# A minibinder for a carboxymuconolactone decarboxylase-like protein

The starting design is a 74-residue minibinder that lays two helices and a leading loop against a mostly helical patch of its target, a carboxymuconolactone decarboxylase-like domain-containing protein from Mycobacteriales. All structures and binding changes here are computed predictions, not measurements.

Target sequence: MTNENGQRAAAGLATMRGMLGPEVVERLTKRNEIAPNWHRWTTEVLFGDAWQGADLDLRTRSMITVAALIPLSFPRELGLHMRGALHNGVTIEELAAIIQHVGFYAGWPAAGQSLNILTEIASETVDDHVS

Starting design: DAFDESFRAEVLDYFGDASRETQRAAFRYFARELRQARANGLSEERFRRQTRDLYDAFRALGFSDEELDELARQ

Predicted complex (target, then binder):
């Protein structure tokens, strides 16, 4: 019989590694002494359960997550999820479209800041694929 | 790569105090995911490298290769 706790932990860890990279995963999976369940809930519930739902695929979940973060004051988290979205098959063009669309509802300054972040990320991707 | 040199430390940190049953379930999931990646176009070289890294991580938890091979078939 399969242990659901181990399965959720493995799924969460695998998803985080693909989307966020090993350095971020190491930071997020460390036990926090003040909030000792934080790392487990991040890994096993957020990424290991919510992100595994069949109702929305990983690509769609990434687009929604990016859209939700654009109007918030969390530029580091936004950048991490833009990179995660690229990993999950969202394109630079789609992310730019999301930013501009959300900007009409959330404010042009927030969209502008988000576009600056995307531009920085896109310059890294071009460097990796220069032909 | 999904499973690289840093993976060992992450497995030890996250699963080191977990029950043996939890560790086995986690390995089965990782092994299944790696097989799926191979089927979806992961190169033979990257598959071999990632398989080595996956096995190294769980050997560090005390698993034998025979045990891991058995779990990988599930």
């Amino acid at each position: 019989m399969t242990n659901e706790n181990g399965q959720r932990a493995a799924a969460g860890l695998a998803t985080m590694r693909g989307m966020l990279g090993p350095e971020v995963v190491e930071r997020l999976t460390k036990r926090n002494e003040i909030a000792p369940n934080w790392h487990r809930w991040t890994t096993e519930v957020l990424f290991g359960d919510a992100w595994q739902g069949a109702d929305l695929d990983l690509r769609t979940r990434s687009m929604i997550t990016v859209a939700a973060l654009i109007p918030l004051s969390f530029p580091r988290e936004l950048g991490l999820h833009m990179r995660g979205a690229l990993h999950n098959g969202v394109t630079i063009e789609e992310l730019a479209a999301i930013i501009q669309h959300v900007g009409f509802y959330a404010g042009w300054p927030a969209a502008g800041q988000s576009l600056n972040i995307l531009t920085e990320i896109a310059s890294e991707t071009v460097d990796d694929h220069v032909s | 790569d999904a499973f690289d040199e840093s993976f060992r430390a992450e497995v030890l940190d996250y699963f080191g105090d977990a029950s043996r049953e939890t560790q086995r379930a986690a390995f089965r999931y990782f092994a299944r995911e790696l097989r799926q990646a191979r089927a979806n176009g992961l190169s033979e070289e990257r598959f071999r490298r990632q398989t080595r890294d996956l096995y190294d991580a769980f050997r560090a938890l005390g698993f034998s290769d025979e045990e891991l091979d058995e779990l990988a078939r599930q």

The binder's Ala2, Asp4, Phe7 and Glu10 gather around target Arg17. Further along helix 1, Tyr14 and Phe15 rest against target Ala9, and Tyr14 also reaches target Thr29, His39, Thr43 and Glu44. Binder helix 2 runs along the target from Asn3 to Leu13.

Each mutant is made from, and compared with, the best design so far, called the reference.

## The target's N-terminus and the binder's leading loop

Q: Characterise the binding outcome of E21M.

A: Greatly impaired binding is predicted. Binder Glu21, in helix 2, lies against target Asn3, whereas the methionine mutant has no reliable pose. A polar side chain may suit this spot better than a hydrophobic one.

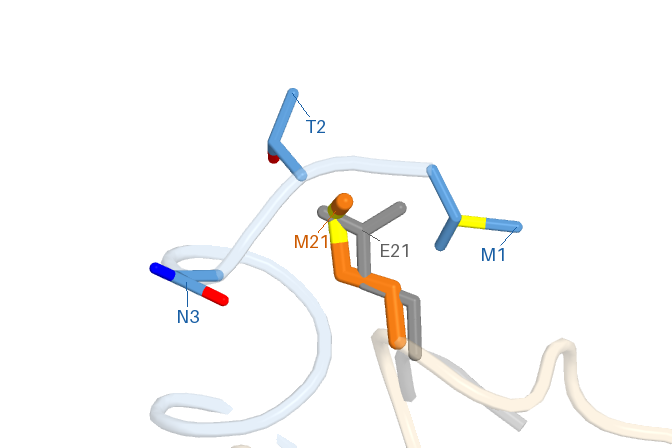
E21M beside target Met1, Thr2 and Asn3, with the old side chain gray, the new one orange and target residues blue. Throughout, dashed lines are the polar contacts of just the one model drawn; the text follows the consensus of the predictions, so the two can differ.

Q: What is the expected binding outcome of E21P?

A: Probably diminished binding. Again the glutamate next to target Asn3 is gone and the binder's placement is uncertain. Proline lacks a backbone NH and may also disturb the helix.

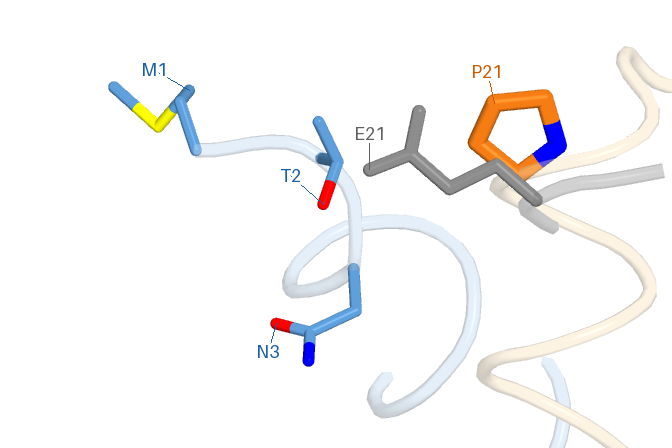
E21P beside target Met1, Thr2 and Asn3.

Q: Is A25D better, worse or the same as the reference for binding?

A: About the same, by prediction. Ala25 in binder helix 2 contacts target Asn3 and Gly6, while aspartate contacts Gly6 and Gln7. The trade appears even, and the reference stands.

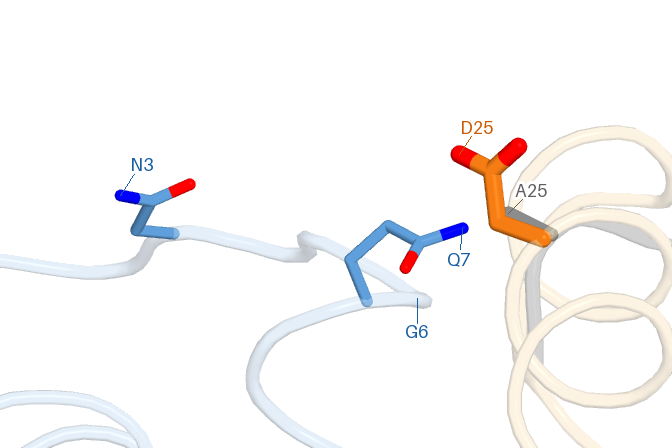
A25D with target Asn3, Gly6 and Gln7.

Q: What happens to binding in the D4N mutant?

A: It is predicted to go down. Asp4, in the binder's leading loop, forms a salt bridge with target Arg17, and the mutant finds no convincing pose. Asparagine is similar in size but neutral, which suggests that the charge matters.

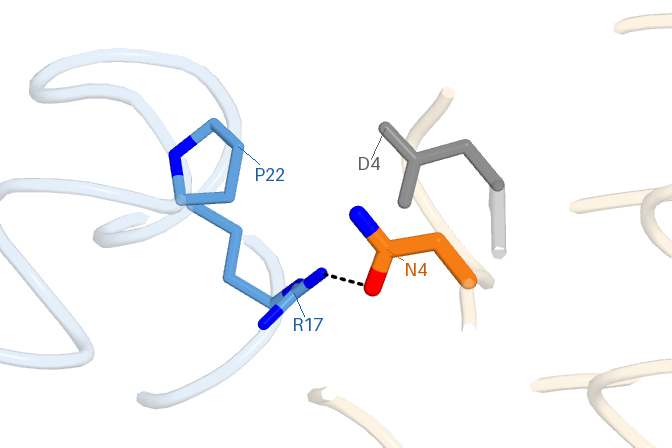
D4N with target Arg17 and Pro22.

Q: Characterise the binding outcome of A25G.

A: Improved binding is predicted, and this mutant becomes the reference. Without the methyl group, binder residue 25 only grazes target Asn3 and Gly6. Elsewhere, binder Ser6 gains a hydrogen bond to target Arg17, and target Arg31 picks up a backbone hydrogen bond with binder Asp13 and a salt bridge with binder Asp17. Glycine may let the whole binder settle differently.

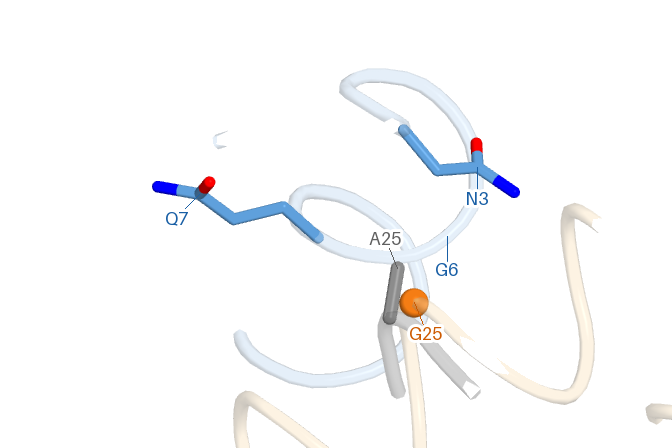
A25G with target Asn3, Gly6 and Gln7.

## Along the target's first helix

Q: What is the expected binding outcome of A2L/Y29E?

A: Probably improved binding, so both replacements are carried forward. In the binder's loop, Leu2 keeps the backbone hydrogen bond to target Arg17 and adds packing against that residue and target Ala14. In helix 2, Glu29 touches target Gln7, Ala10 and Ala11, as the tyrosine does in the reference.

Binder Glu33 now reaches target Ala14, while binder Glu10 leaves target Val25 and binder Asp17 loses its bridge to target Arg31. Neither replacement is tested alone, so the credit cannot be assigned.

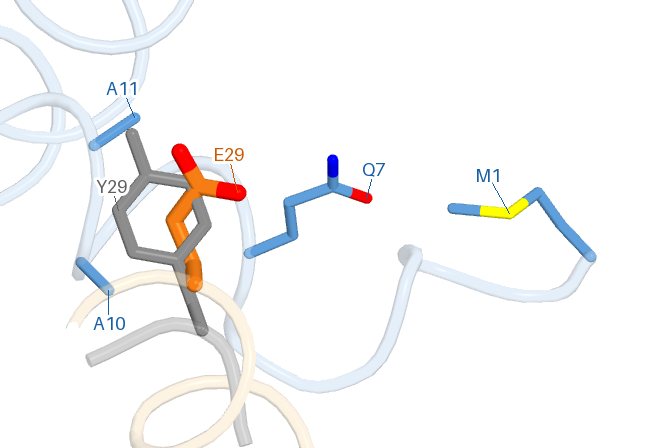
Y29E with target Met1, Gln7, Ala10 and Ala11.

Q: Does T22S bind better than, worse than or the same as the reference?

A: About the same, as modelled, and it is not kept. Thr22 in binder helix 2 only brushes target Asn5 and Gly6, while serine hydrogen-bonds to the backbone of target Glu4. Either small hydroxyl side chain seems acceptable.

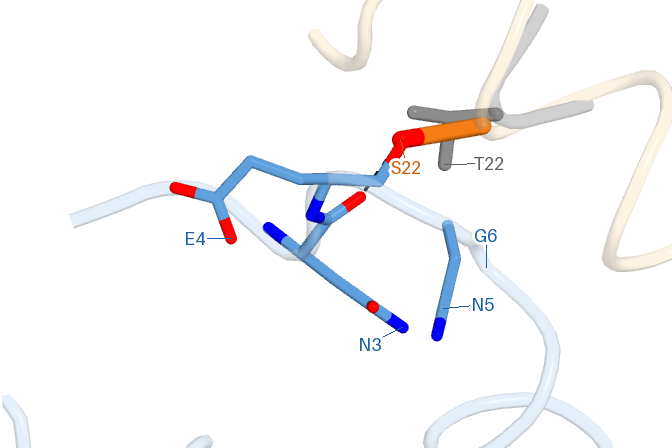
T22S with target Asn3, Glu4, Asn5 and Gly6.

Q: What happens to binding in the F7W mutant?

A: It is predicted to fall sharply. Both rings, in binder helix 1, lie against target Arg17. With tryptophan, the salt bridge to target Arg31 passes from binder Asp13 to Asp17, and binder Glu33 loses touch with target Ala14. The larger ring may shift how the binder sits.

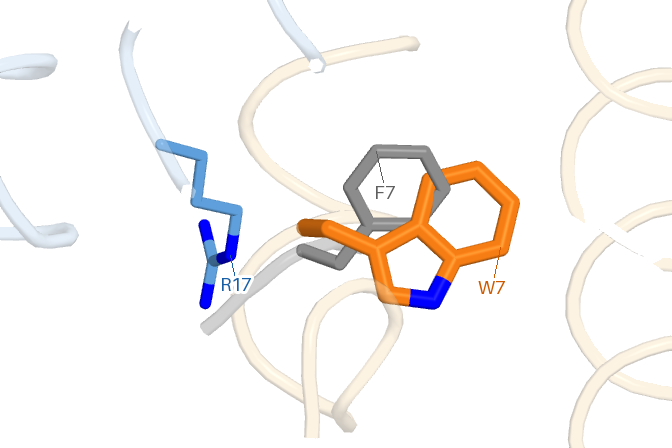
F7W with target Arg17.

Q: Characterise the binding outcome of L2G/Y14W.

A: Severely impaired binding is predicted, with no dependable pose. In the reference, binder Leu2 contacts target Ala14 and Arg17, while binder Tyr14 nestles among target Ala9, Leu13, Thr29 and Thr43 and hydrogen-bonds to Glu44. Glycine has no side chain to pack, and tryptophan adds bulk while lacking the hydroxyl. Either or both could be responsible.

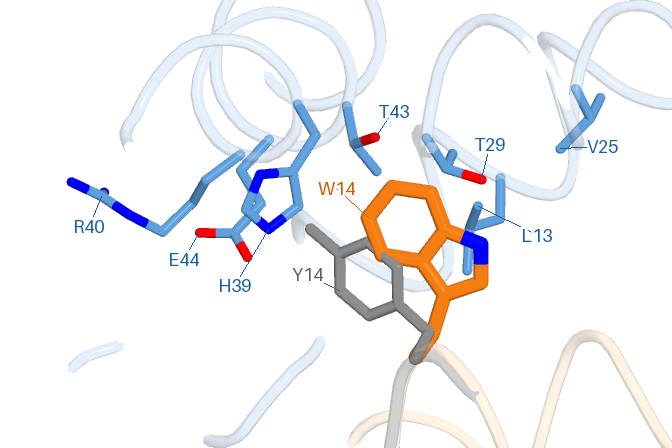
Y14W, with the mutant laid onto the earlier design's pose, among target Leu13, Val25, Thr29, His39, Arg40, Thr43 and Glu44.

## The loop between binder helices 1 and 2

Q: What is the expected binding outcome of A18S?

A: Probably improved binding, making this the new reference. Neither alanine nor serine at this loop position holds a consistent contact with the target, so contacts do not explain the gain.

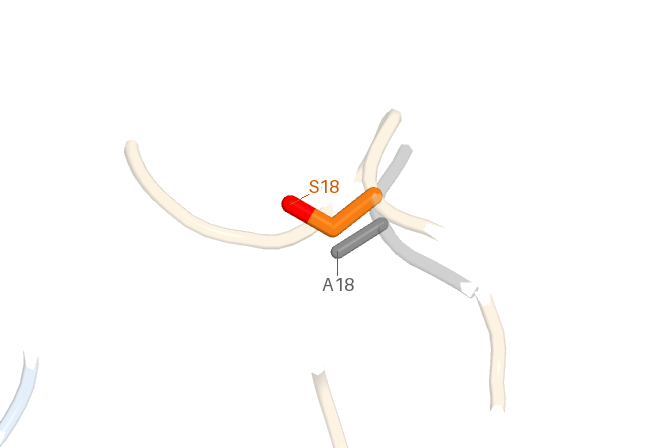
A18S, with no target residue near enough to draw.

## Around target Arg17

Q: Is E10Y better, worse or the same as the reference for binding?

A: Far worse, by prediction. Glu10 in binder helix 1 forms a salt bridge with target Arg17, and the tyrosine mutant cannot be placed with confidence. Losing the negative charge is a plausible cause, though the ring's bulk could contribute.

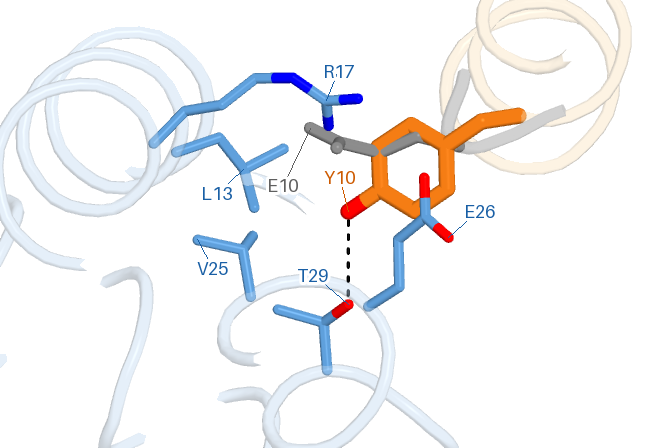
E10Y with target Leu13, Arg17, Val25, Glu26 and Thr29.

Q: What happens to binding in the S6E/E10Y mutant?

A: It is expected to drop steeply. Two binder partners of target Arg17 change, the hydrogen-bonding Ser6 and the salt-bridging Glu10, and no clear pose emerges. A glutamate one helical turn away apparently cannot make up for E10Y.

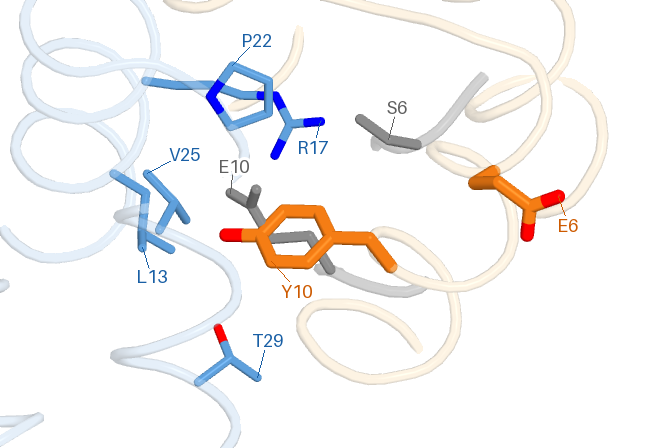
S6E/E10Y with target Leu13, Arg17, Pro22, Val25 and Thr29.

Q: Characterise the binding outcome of F7W now that the binder carries Ser18.

A: Greatly impaired binding is again predicted. Tryptophan rests on target Arg17 as phenylalanine does, and binder Asp17 even gains a salt bridge to target Arg31. These contacts do not account for the drop, but both backgrounds favor the smaller ring.

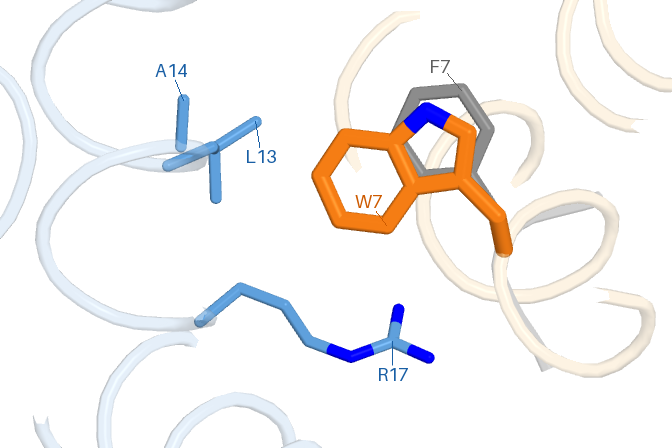
F7W with target Leu13, Ala14 and Arg17.

## The binder's two helices, from target Gly6 to Arg17

Q: What is the expected binding outcome of T22D?

A: Probably diminished binding. Binder Thr22 skims target Gly6, and aspartate contacts it more fully, so closer contact is not enough. Since serine is tolerated here, the charge may be the problem, perhaps because target Glu4 is nearby.

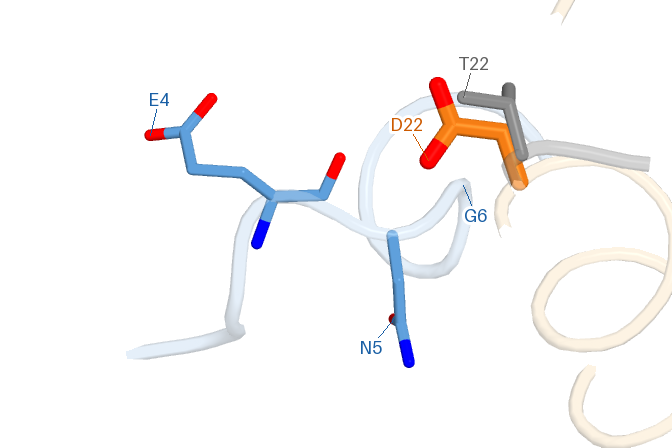
T22D with target Glu4, Asn5 and Gly6.

Q: Does E10S bind better than, worse than or the same as the reference?

A: Much worse, as modelled. Binder Ser10 offers target Arg17 a hydrogen bond in place of the salt bridge. Binder Phe30 gains contact with target Ala14, and binder Asp13 loses its backbone hydrogen bond to target Arg31. Both a small and a large neutral residue fare badly at position 10, which points to glutamate's charge.

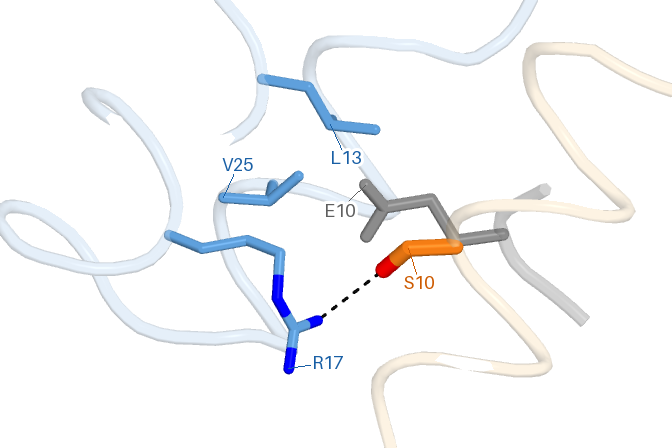
E10S with target Leu13, Arg17 and Val25.

Q: What happens to binding in the A26T mutant?

A: Predicted binding goes down a long way. Ala26 in binder helix 2 sits against target Gly6, and with threonine the pose becomes uncertain. Packing against glycine means approaching the backbone closely, which probably leaves little room for a branched side chain.

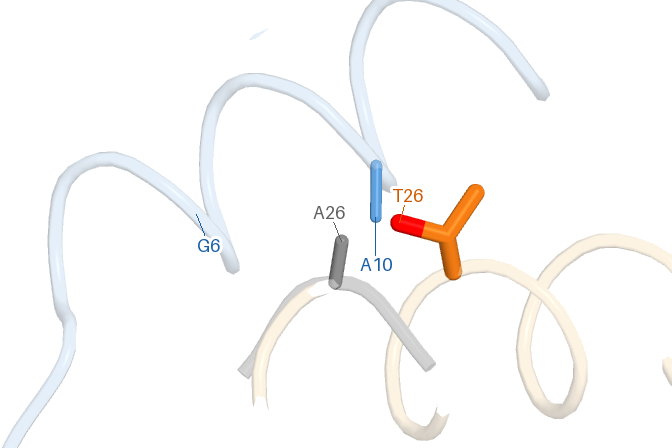
A26T with target Gly6 and Ala10.

Q: Characterise the binding outcome of E33K.

A: Improved binding is predicted, and the replacement joins the reference. Glu33 in binder helix 2 touches target Ala14. Lysine keeps that contact, adds target Ala11 and hydrogen-bonds to target Gln52. Its long aliphatic stem plausibly suits the alanines, and its amine can donate a hydrogen bond. Meanwhile, binder Phe30 reaches target Ala14, and binder Asp13 gives up its backbone hydrogen bond to target Arg31.

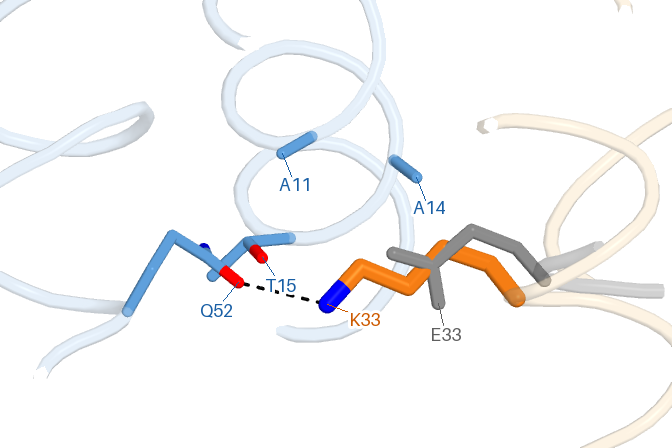
E33K with target Ala11, Ala14, Thr15 and Gln52.

Q: What is the expected binding outcome of E29D?

A: Probably much diminished binding. Binder Glu29 lies across target Gln7, Ala10 and Ala11, while the aspartate mutant has no trustworthy pose. Tyrosine also covers this patch, so reach may matter more than charge. Aspartate is also a poorer helix former.

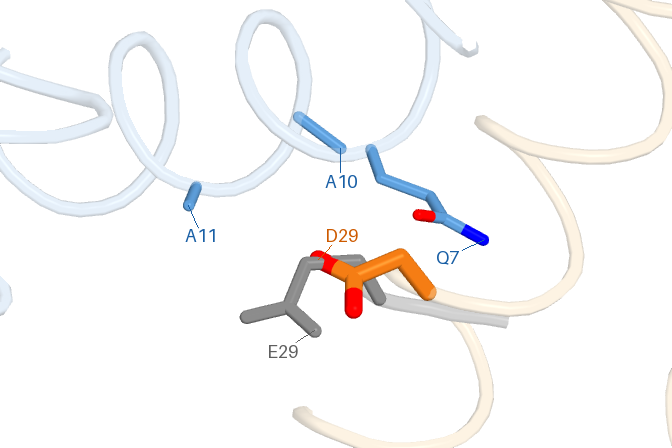
E29D with target Gln7, Ala10 and Ala11.

## The whole interface

The best design carries A2L/A18S/A25G/Y29E/E33K. It is predicted to bind far better than the starting design, with a confidently modelled interface.

Final design: DLFDESFRAEVLDYFGDSSRETQRGAFREFARKLRQARANGLSEERFRRQTRDLYDAFRALGFSDEELDELARQ

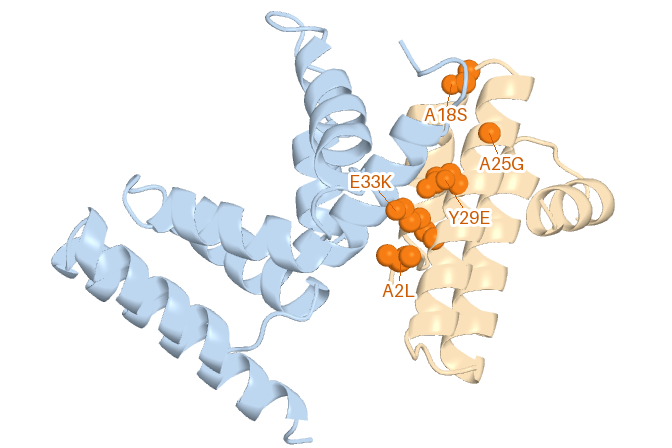
The final complex, with the target pale blue, the binder pale orange and side chains that differ from the start as orange spheres.

The predictions favor a binder that surrounds target Arg17, with negative charges at Asp4 and Glu10, the ring of Phe7, and hydrogen bonds involving Ser6 and the backbone at position 2. Binder Tyr14, Phe15 and Phe30 together cover target Ala9, Ala10, Leu13 and Ala14, and Tyr14 hydrogen-bonds to target Glu44, although none of these three aromatics is tested alone.

Along binder helix 2, the predictions favor glutamate at 21, threonine or serine at 22, and glycine at 25 and alanine at 26 near target Gly6. Longer side chains, Glu29 and Lys33, suit the target's alanines, with the lysine reaching target Gln52. Serine at binder position 18 is favored for reasons the contacts do not show.

They disfavor neutral replacements at binder positions 4 and 10, tryptophan at 7, the L2G/Y14W pair, methionine or proline at 21, aspartate at 22 or 29, and the added bulk of threonine at 26.